The starting design is a nanobody against pantetheine-phosphate adenylyltransferase from Actinomycetaceae. Its CDR3 reaches into a pocket, while CDR1, CDR2 and part of the framework rest on the surrounding loops and helices.

The target sequence: MVTALFPGSFDPVTNGHLDLITRAAQIFDHVVVAVGFNMAKPGWMSVAQRVELLRRTVEDQLELDNVSVGQFEGLTTDYAEHVGATVIIKGSRSSADWEWEYTQAAVNRKLSGIDTLILPADSQWATLSSSIVRELARYGAPLEGLVPPLVAAAIDGRHSELSQQSNASTLDLEEAKDREDGAGKQRPVS

The starting nanobody: QVQLQESGGGLVQPGGSLRLSCAASGSIADFDFMGWYRQAPGKQREQVATILSNGKTVYADSVKGRFTISRDNAKNTVYLQMNSLKPEDTAVYYCNARDYDDAFDSTASWGQGTQVTVSS

Predicted structure:
């Protein structure tokens, strides 16, 4: 039985990530998709929301029964050992991504003995990133075909609530007091 | 993208020490990982030292016990203290900042590099 770990920020998860998750689930006996987080740094979406959206997408949309969703802080290789994963999965969209992922794979092997398998992204996702999704969401641009429907709906709700409460505290689909740990990065106005 | 600027490189004799600095244009607490990489002529860039947001550090075997990575969040600066330098440490040293993101997110910021030369 081979368990693979697919780590990332998933802020938010995109259809590019889903392609890789689906392909990994066909190769390995079990895949753990794990949200890495930093307690001192708030994400765009909360960790709890990212995990819930991933879990519902994997279970309801992809109908994958060999994929679980987790979260972790710290080294990816420590979490891999914790969940019994013997391989890490990463994607690559370009030669620059490849060089970066190759370097990280070498580090992770030295730290833990855990190898990394790097999957080439399908060409249709070569220019897609969570950063682009976050930017499109800021402008209210359509997200159809870029993110799972549940993610698009969550983003639309966030945009509507923020527009209605432009001078008030941030509202989202999660508890307002949960894990707002210091300043988030300013987003470009454009 | 945060801007990163390395400094502190130079020429040093074997056995000597240097302290590299990496100044960030924004808060370094915003990144999940900061680190130092190096590239010698004709070789691939390799990891030297990484520091996580929780303070955990990771070193390449070739520098363990000789190099120490640290950070000062108040100054938005990451340091690499390099002791007992050897000719094989000669390289351009690059500062890097990144998050847990993978190929589907824009993540890595690199400095322009600072040259370290170890020769007698």
């Amino acid at each position: 039985m081979v368990t693979a770990l697919f780590p990332g920020s998933f802020d938010p998860v995109t259809n590019g990530h889903l392609d890789l998750i689906t392909r990994a689930a066909q190769i390995f006996d079990h895949v753990v998709v794990a949200v890495g987080f930093n307690m001192a740094k708030p994400g765009w979406m909360s960790v709890a929301q990212r995990v819930e959206l991933l879990r519902r997408t994997v279970e309801d949309q992809l109908e994958l029964d060999n994929v679980s969703v987790g979260q972790f802080e710290g080294l990816t290789t420590d979490y891999a050992e914790h969940v019994g994963a013997t391989v890490i999965i990463k994607g690559s969209r370009s030669s620059a991504d490849w060089e970066w992922e190759y370097t990280q794979a070498a580090v992770n092997r030295k730290l833990s003995g855990i190898d990394t398998l790097i999957l080439p992204a399908d060409s249709q996702w070569a220019t897609l990133s969570s950063s682009i999704v976050r930017e499109l969401a800021r402008y209210g641009a359509p997200l159809e075909g870029l993110v799972p429907p549940l993610v698009a709906a969550a983003i639309d709700g966030r945009h509507s609530e923020l527009s209605q409460q432009s001078n008030a505290s941030t509202l989202d689909l999660e508890e307002a007091k949960d894990r707002e740990d210091g300043a988030g990065k300013q987003r470009p106005v454009s | 993208q945060v801007q990163l600027q390395e400094s502190g490189g130079g020429l040093v004799q074997p056995g000597g020490s240097l302290r590299l600095s990496c100044a960030a244009s924004g808060s370094i607490a915003d990144f999940d990982f900061m680190g130092w990489y190096r590239q010698a002529p004709g070789k691939q860039r390799e990891q030297v030292a990484t520091i996580l947001s929780n303070g955990k550090t990771v070193y390449a075997d070739s520098v363990k016990g000789r190099f120490t990575i640290s950070r000062d969040n108040a100054k938005n600066t990451v340091y690499l203290q390099m002791n007992s330098l050897k000719p094989e440490d000669t390289a351009v040293y690059y500062c890097n900042a990144r998050d847990y993101d993978d190929a589907f997110d824009s993540t890595a910021s690199w400095g322009q590099g600072t040259q370290v030369t170890v020769s007698s």

Numbering runs sequentially along each chain, not by an antibody scheme. In CDR3, Y100 lies against target G36, F37 and F72, F104 sits between target H17, R93 and W125, and R98 leans on target W100. Every structure and binding outcome here is computed, and none has been measured. Each variant is made from, and compared with, the best so far, which we call the working design.

True or false: A103->G changes binding very little. False; predicted binding improves greatly, and this becomes the working design. The CDR3 alanine packed on target G91 and S92. Glycine instead makes a backbone hydrogen bond with G91, the pose shifts, and binder D101 gains a salt bridge to target K90. Glycine's flexibility may help this particular loop settle.

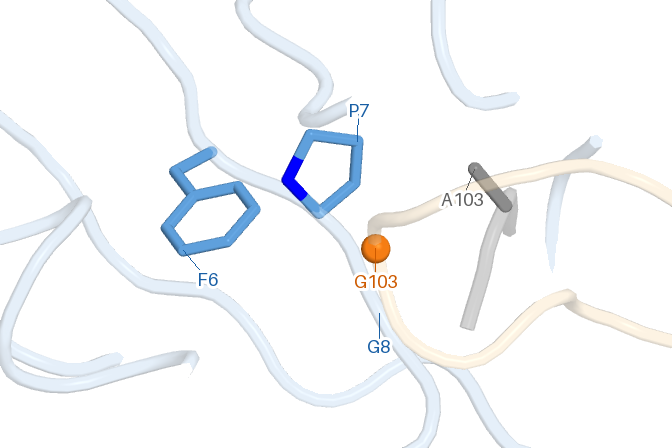
A103->G near target F6, P7 and G8, with the old binder laid onto the new pose, the old side chain gray, the new orange and the target blue. The close-ups each come from a single predicted structure, whose polar contacts are dashed; a bond that most other predictions lack is treated as absent in the text.

True or false: D32->E/F104->W/A108->P would boost affinity. True, predicted affinity rises, and all three are carried forward. In CDR1, the longer E32 leaves target N38 to hydrogen-bond with T76. W104 reaches target A121 and W125, while P108 stays on target W100. The pose shifts too, so no single edit can take the credit.

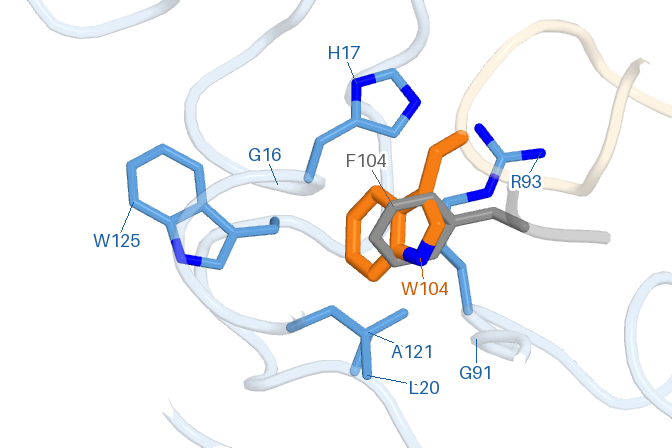
F104->W among target H17, R93, A121 and W125.

Would ordering D30->L/R98->K/D99->Y/D105->V give us a better binder? No, a worse one is predicted. L30 and V105 find new packing, but Y99 gives up the salt bridge to target K41, and K98 loses arginine's hydrogen bonds to target W100 and T103. The lost polar contacts may outweigh the packing.

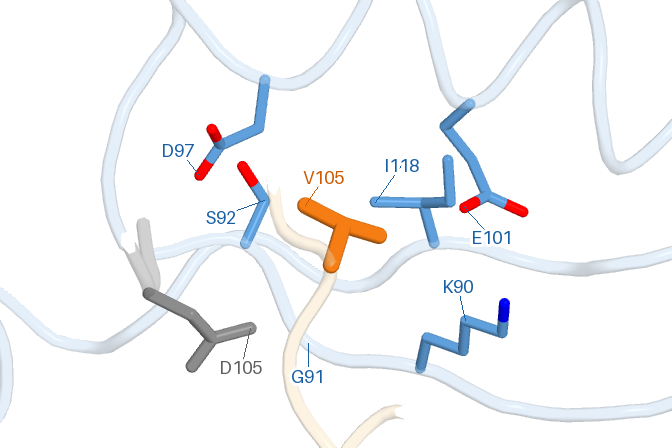
D105->V near target K90, S92 and I118, with the old binder laid onto the new pose.

Does V58->R/Y100->F/T107->V cost us anything? Yes, predicted binding falls sharply. No reliable pose emerges, so we have no new contacts to inspect. The edits put a positive charge where V58 in CDR2 touched target K110 and L111, and remove the hydroxyl from Y100, which bonded to the backbone of target G74. Either might hurt.

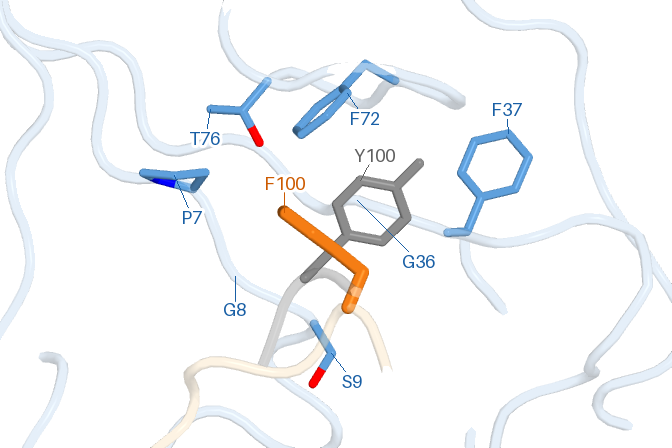
Y100->F with target G36, F37 and F72.

True or false: N54->R/R98->Y/D99->E/D105->E leaves binding much as it was. False; the model has it deteriorating badly. E99 keeps the salt bridge to target K41 and E105 adds one to R134, while R54 finds no lasting partner. Y98 packs without arginine's hydrogen bonds, and in the shifted pose binder Y100 loses target G36 and F72. New contacts need not repay old ones.

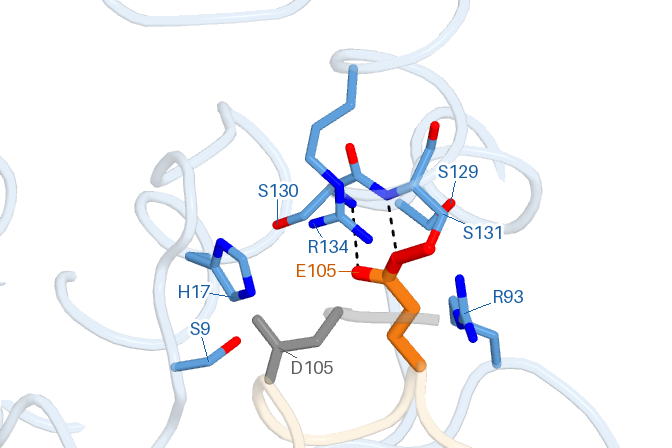
D105->E near target S130, S131 and R134.

True or false: R98->V would raise affinity. False; computed affinity goes down. Valine still touches target W100, but loses the packing on Q104 and the hydrogen bonds to T103 and the W100 backbone. This lone edit suggests that the helix rewards arginine's reach and polar tip.

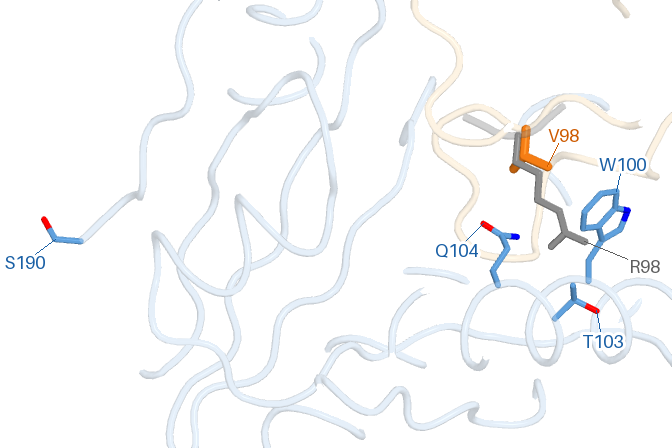
R98->V beside target W100, T103 and Q104.

Would E32->N/Y100->S/W104->S be a better binder to order? No, it is expected to be far worse. N32 trades hydrogen bonds with target T76 for one with G74, S100 holds no stable contact, and S104 only grazes the target. Two small serines probably cannot fill the space of two aromatic side chains.

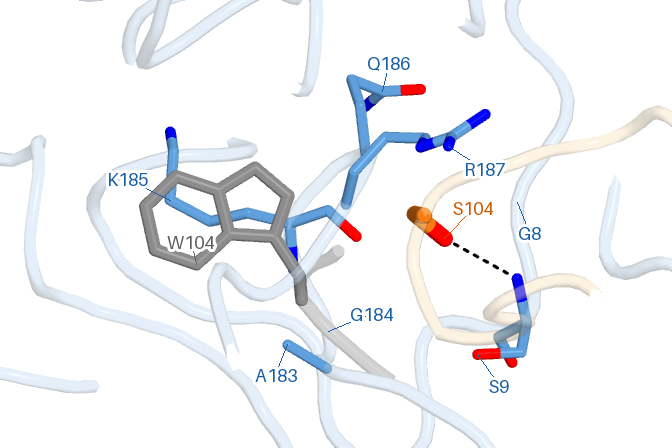
W104->S near target G8, S9 and G184, with the old binder laid onto the new pose.

Do we pay anything for D101->E? No, predicted binding holds, though with no gain the edit is not kept. Aspartate hydrogen-bonded to target S9, whereas glutamate merely brushes target K90 and its neighbours. That bond appears dispensable.

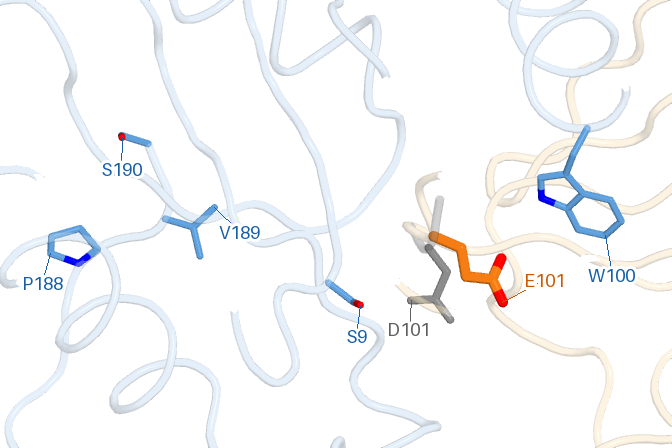
D101->E near target S9 and W100.

True or false: G103->A makes little difference. True, by prediction, and glycine stays. Alanine keeps the backbone hydrogen bond to target R93 and packs on G91. The methyl group is tolerated now, so glycine's earlier advantage seems to depend on the surrounding sequence and pose.

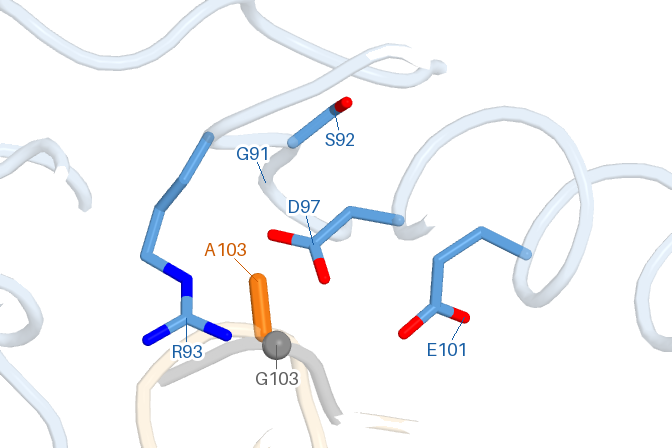
G103->A beside target G91, S92 and R93.

True or false: F33->N/N54->I/Y59->R/D105->V would strengthen binding. False; modelled affinity drops steeply. N33 loses phenylalanine's packing on target V107, and V105 abandons target S131 for the region around K90. Although I54 gains packing on target L75, the pose shifts and binder D30 and E32 lose contacts, which may be part of the cost.

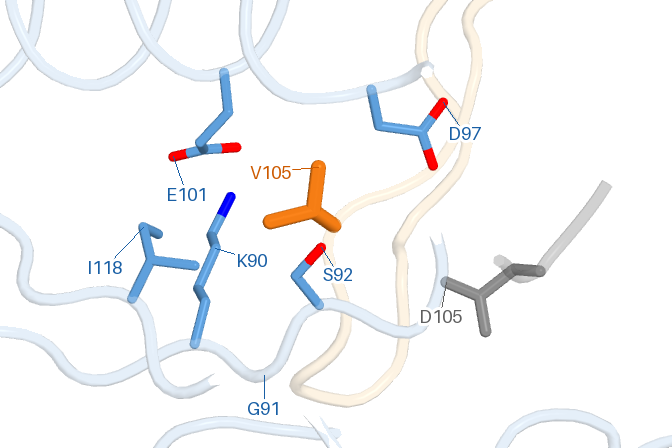
D105->V near target K90, G91 and I118, with the old binder laid onto the new pose.

Would ordering Y100->F/W104->F/T107->D improve on what we have? No, the prediction is a worse binder. F100 loses target F72 and the hydrogen bond to G74. F104 still occupies its pocket, and D107 has no settled partner. The missing hydroxyl is a suspect, but three edits and a shifted pose leave room for doubt.

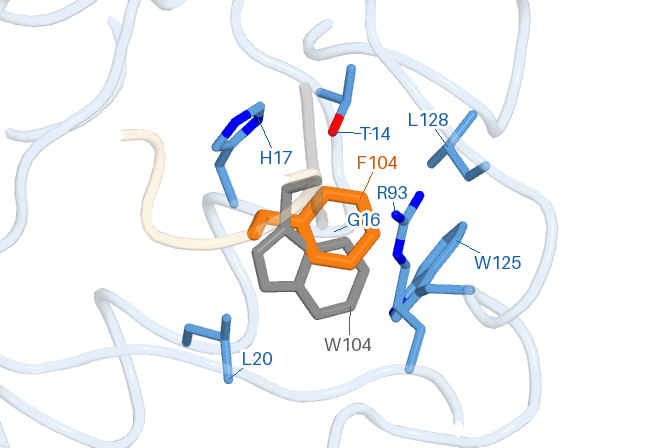
W104->F among target H17, L20, R93 and W125.

Does N54->L/D101->S/D105->E/T107->P carry a cost? Yes, a large predicted loss. L54, S101 and P107 touch little or nothing. E105 reaches target R134 but gives up the backbone pairing with S131, and binder W104 loses target W125. The edits may unsettle the CDR3 tip.

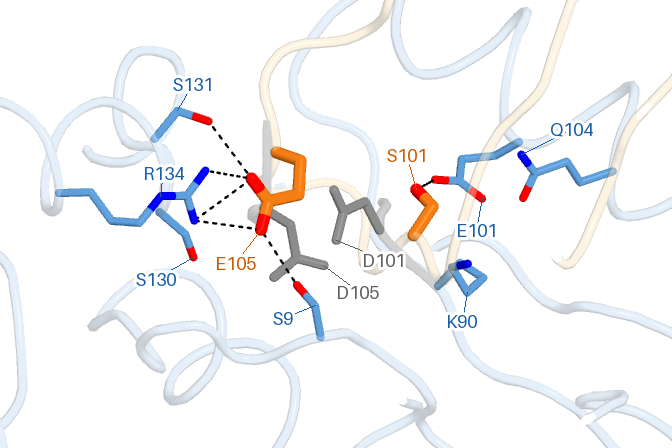
D105->E and D101->S near target S9, K90, S131 and R134.

True or false: D30->P/Y59->F/R98->Y/S109->T hardly changes binding. False; computed binding is far weaker. P30 keeps the backbone bond to target N38, F59 makes one to K110, and T109 stays clear. Y98 bonds to target K90 instead of the helix carrying W100 and T103, which fits the earlier cost of replacing arginine without proving it the cause.

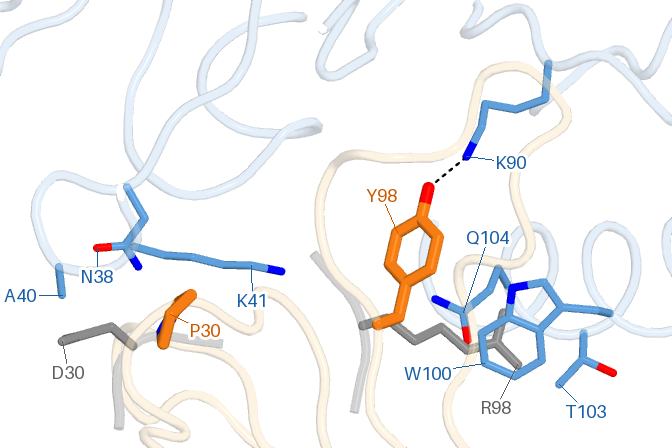
R98->Y and D30->P with target N38, K41, K90 and W100.

True or false: A29->R would increase affinity. False; predicted affinity stays level, and the edit is set aside. Neither residue makes a lasting contact from this CDR1 position, so the new charge presumably has nothing to act on.

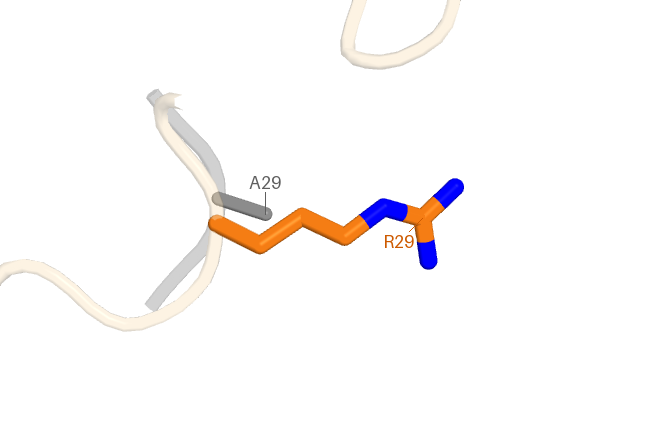
A29->R, with no target residue close enough to draw.

Would Y100->L be worth ordering as a better binder? No, it is predicted to be much worse. Leucine keeps target G36 and F37 but loses F72 and the hydrogen bond to G74. With nothing else edited, we can infer that hydrophobic bulk alone does not satisfy this site.

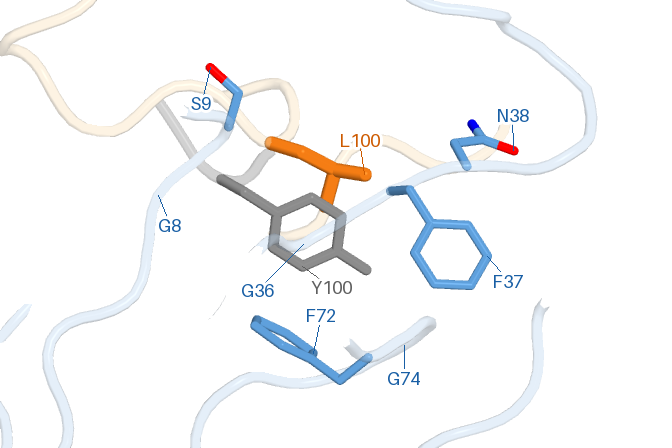
Y100->L beside target G36, F37, F72 and G74.

Does W104->F cost any binding? No, modelled binding holds, and tryptophan remains in the working design. Phenylalanine trades target W125 for L20, keeping H17, R93, A121 and the backbone bond to S130. Either aromatic side chain seems to serve.

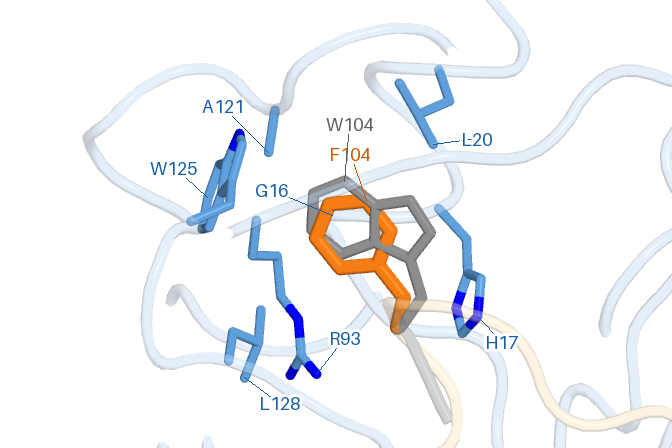
W104->F among target H17, L20, R93 and A121.

True or false: A29->M/Y59->S/Y100->F/G103->Y has little effect. False; predicted binding deteriorates severely. M29 and S59 remain peripheral. F100 again lacks the hydrogen bond to target G74, while Y103 loses the backbone bond to target R93 and binder W104 loses target A121 and W125. Tyrosine may be too bulky where glycine and alanine fit.

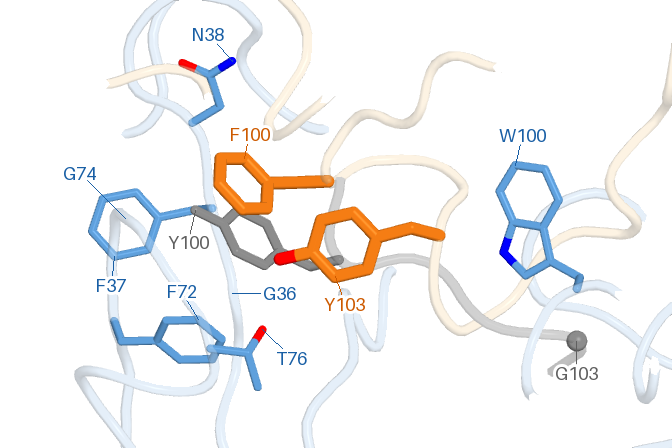
Y100->F and G103->Y near target F37, F72, G74 and W100.

True or false: F33->L/L52->I/D101->E/T107->D would boost affinity. True, predicted affinity goes up, and all four are kept. L33 makes only light contact, and I52 preserves the packing on target L75 and L111. Binder E101 forms a salt bridge with target R134, and D107 another with R93, despite lying near target D97. These charge pairs may explain the gain, though D101->E alone changed little and T107->D also appeared in a variant predicted to be weaker.

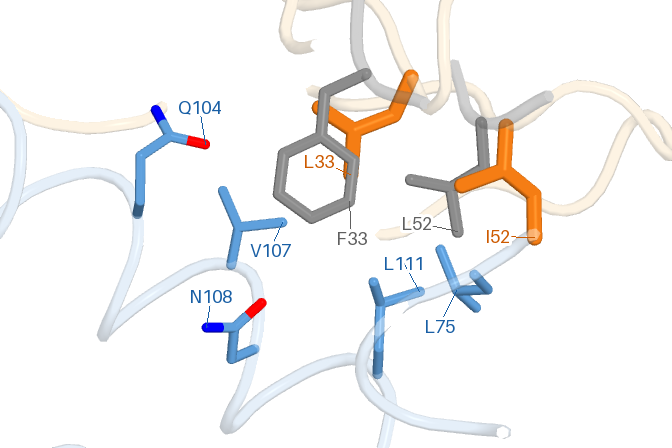
F33->L and L52->I near target L75, V107 and L111.

This is the best design overall, with a confidently modelled interface and far better predicted binding than the start: QVQLQESGGGLVQPGGSLRLSCAASGSIADFELMGWYRQAPGKQREQVATIISNGKTVYADSVKGRFTISRDNAKNTVYLQMNSLKPEDTAVYYCNARDYEDGWDSDPSWGQGTQVTVSS

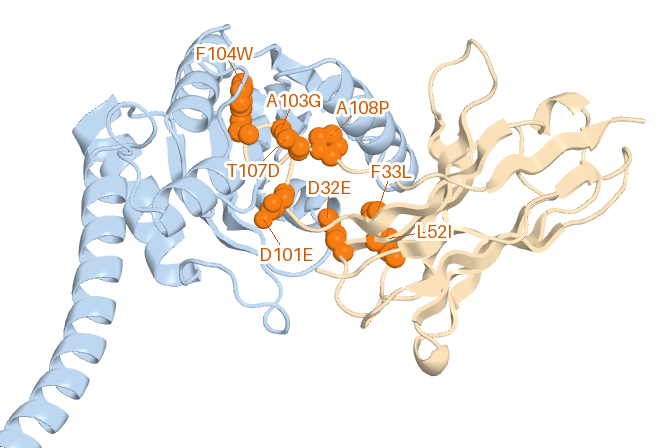
The final complex, with the target pale blue, the binder pale orange and side chains that differ from the start as orange spheres.

So what does this target want? The predictions favor tyrosine at binder position 100, packing on target G36, F37 and F72 and hydrogen-bonding to G74. They favor arginine at 98 along the target's W100 helix, a small residue at 103, and tryptophan or phenylalanine at 104 between target H17 and R93. Aspartate at 105, beside target S130 and S131, also looks worth keeping, although it was never changed alone.

Around that core, the best model has binder E32 bonded to target T76, aliphatic side chains at 52 and 58 against target L111, and acids at 101 and 107 facing target R134 and R93. The predictions argue against replacing binder Y100 or R98 and, less directly, against enlarging 103 much or shrinking 104 to serine.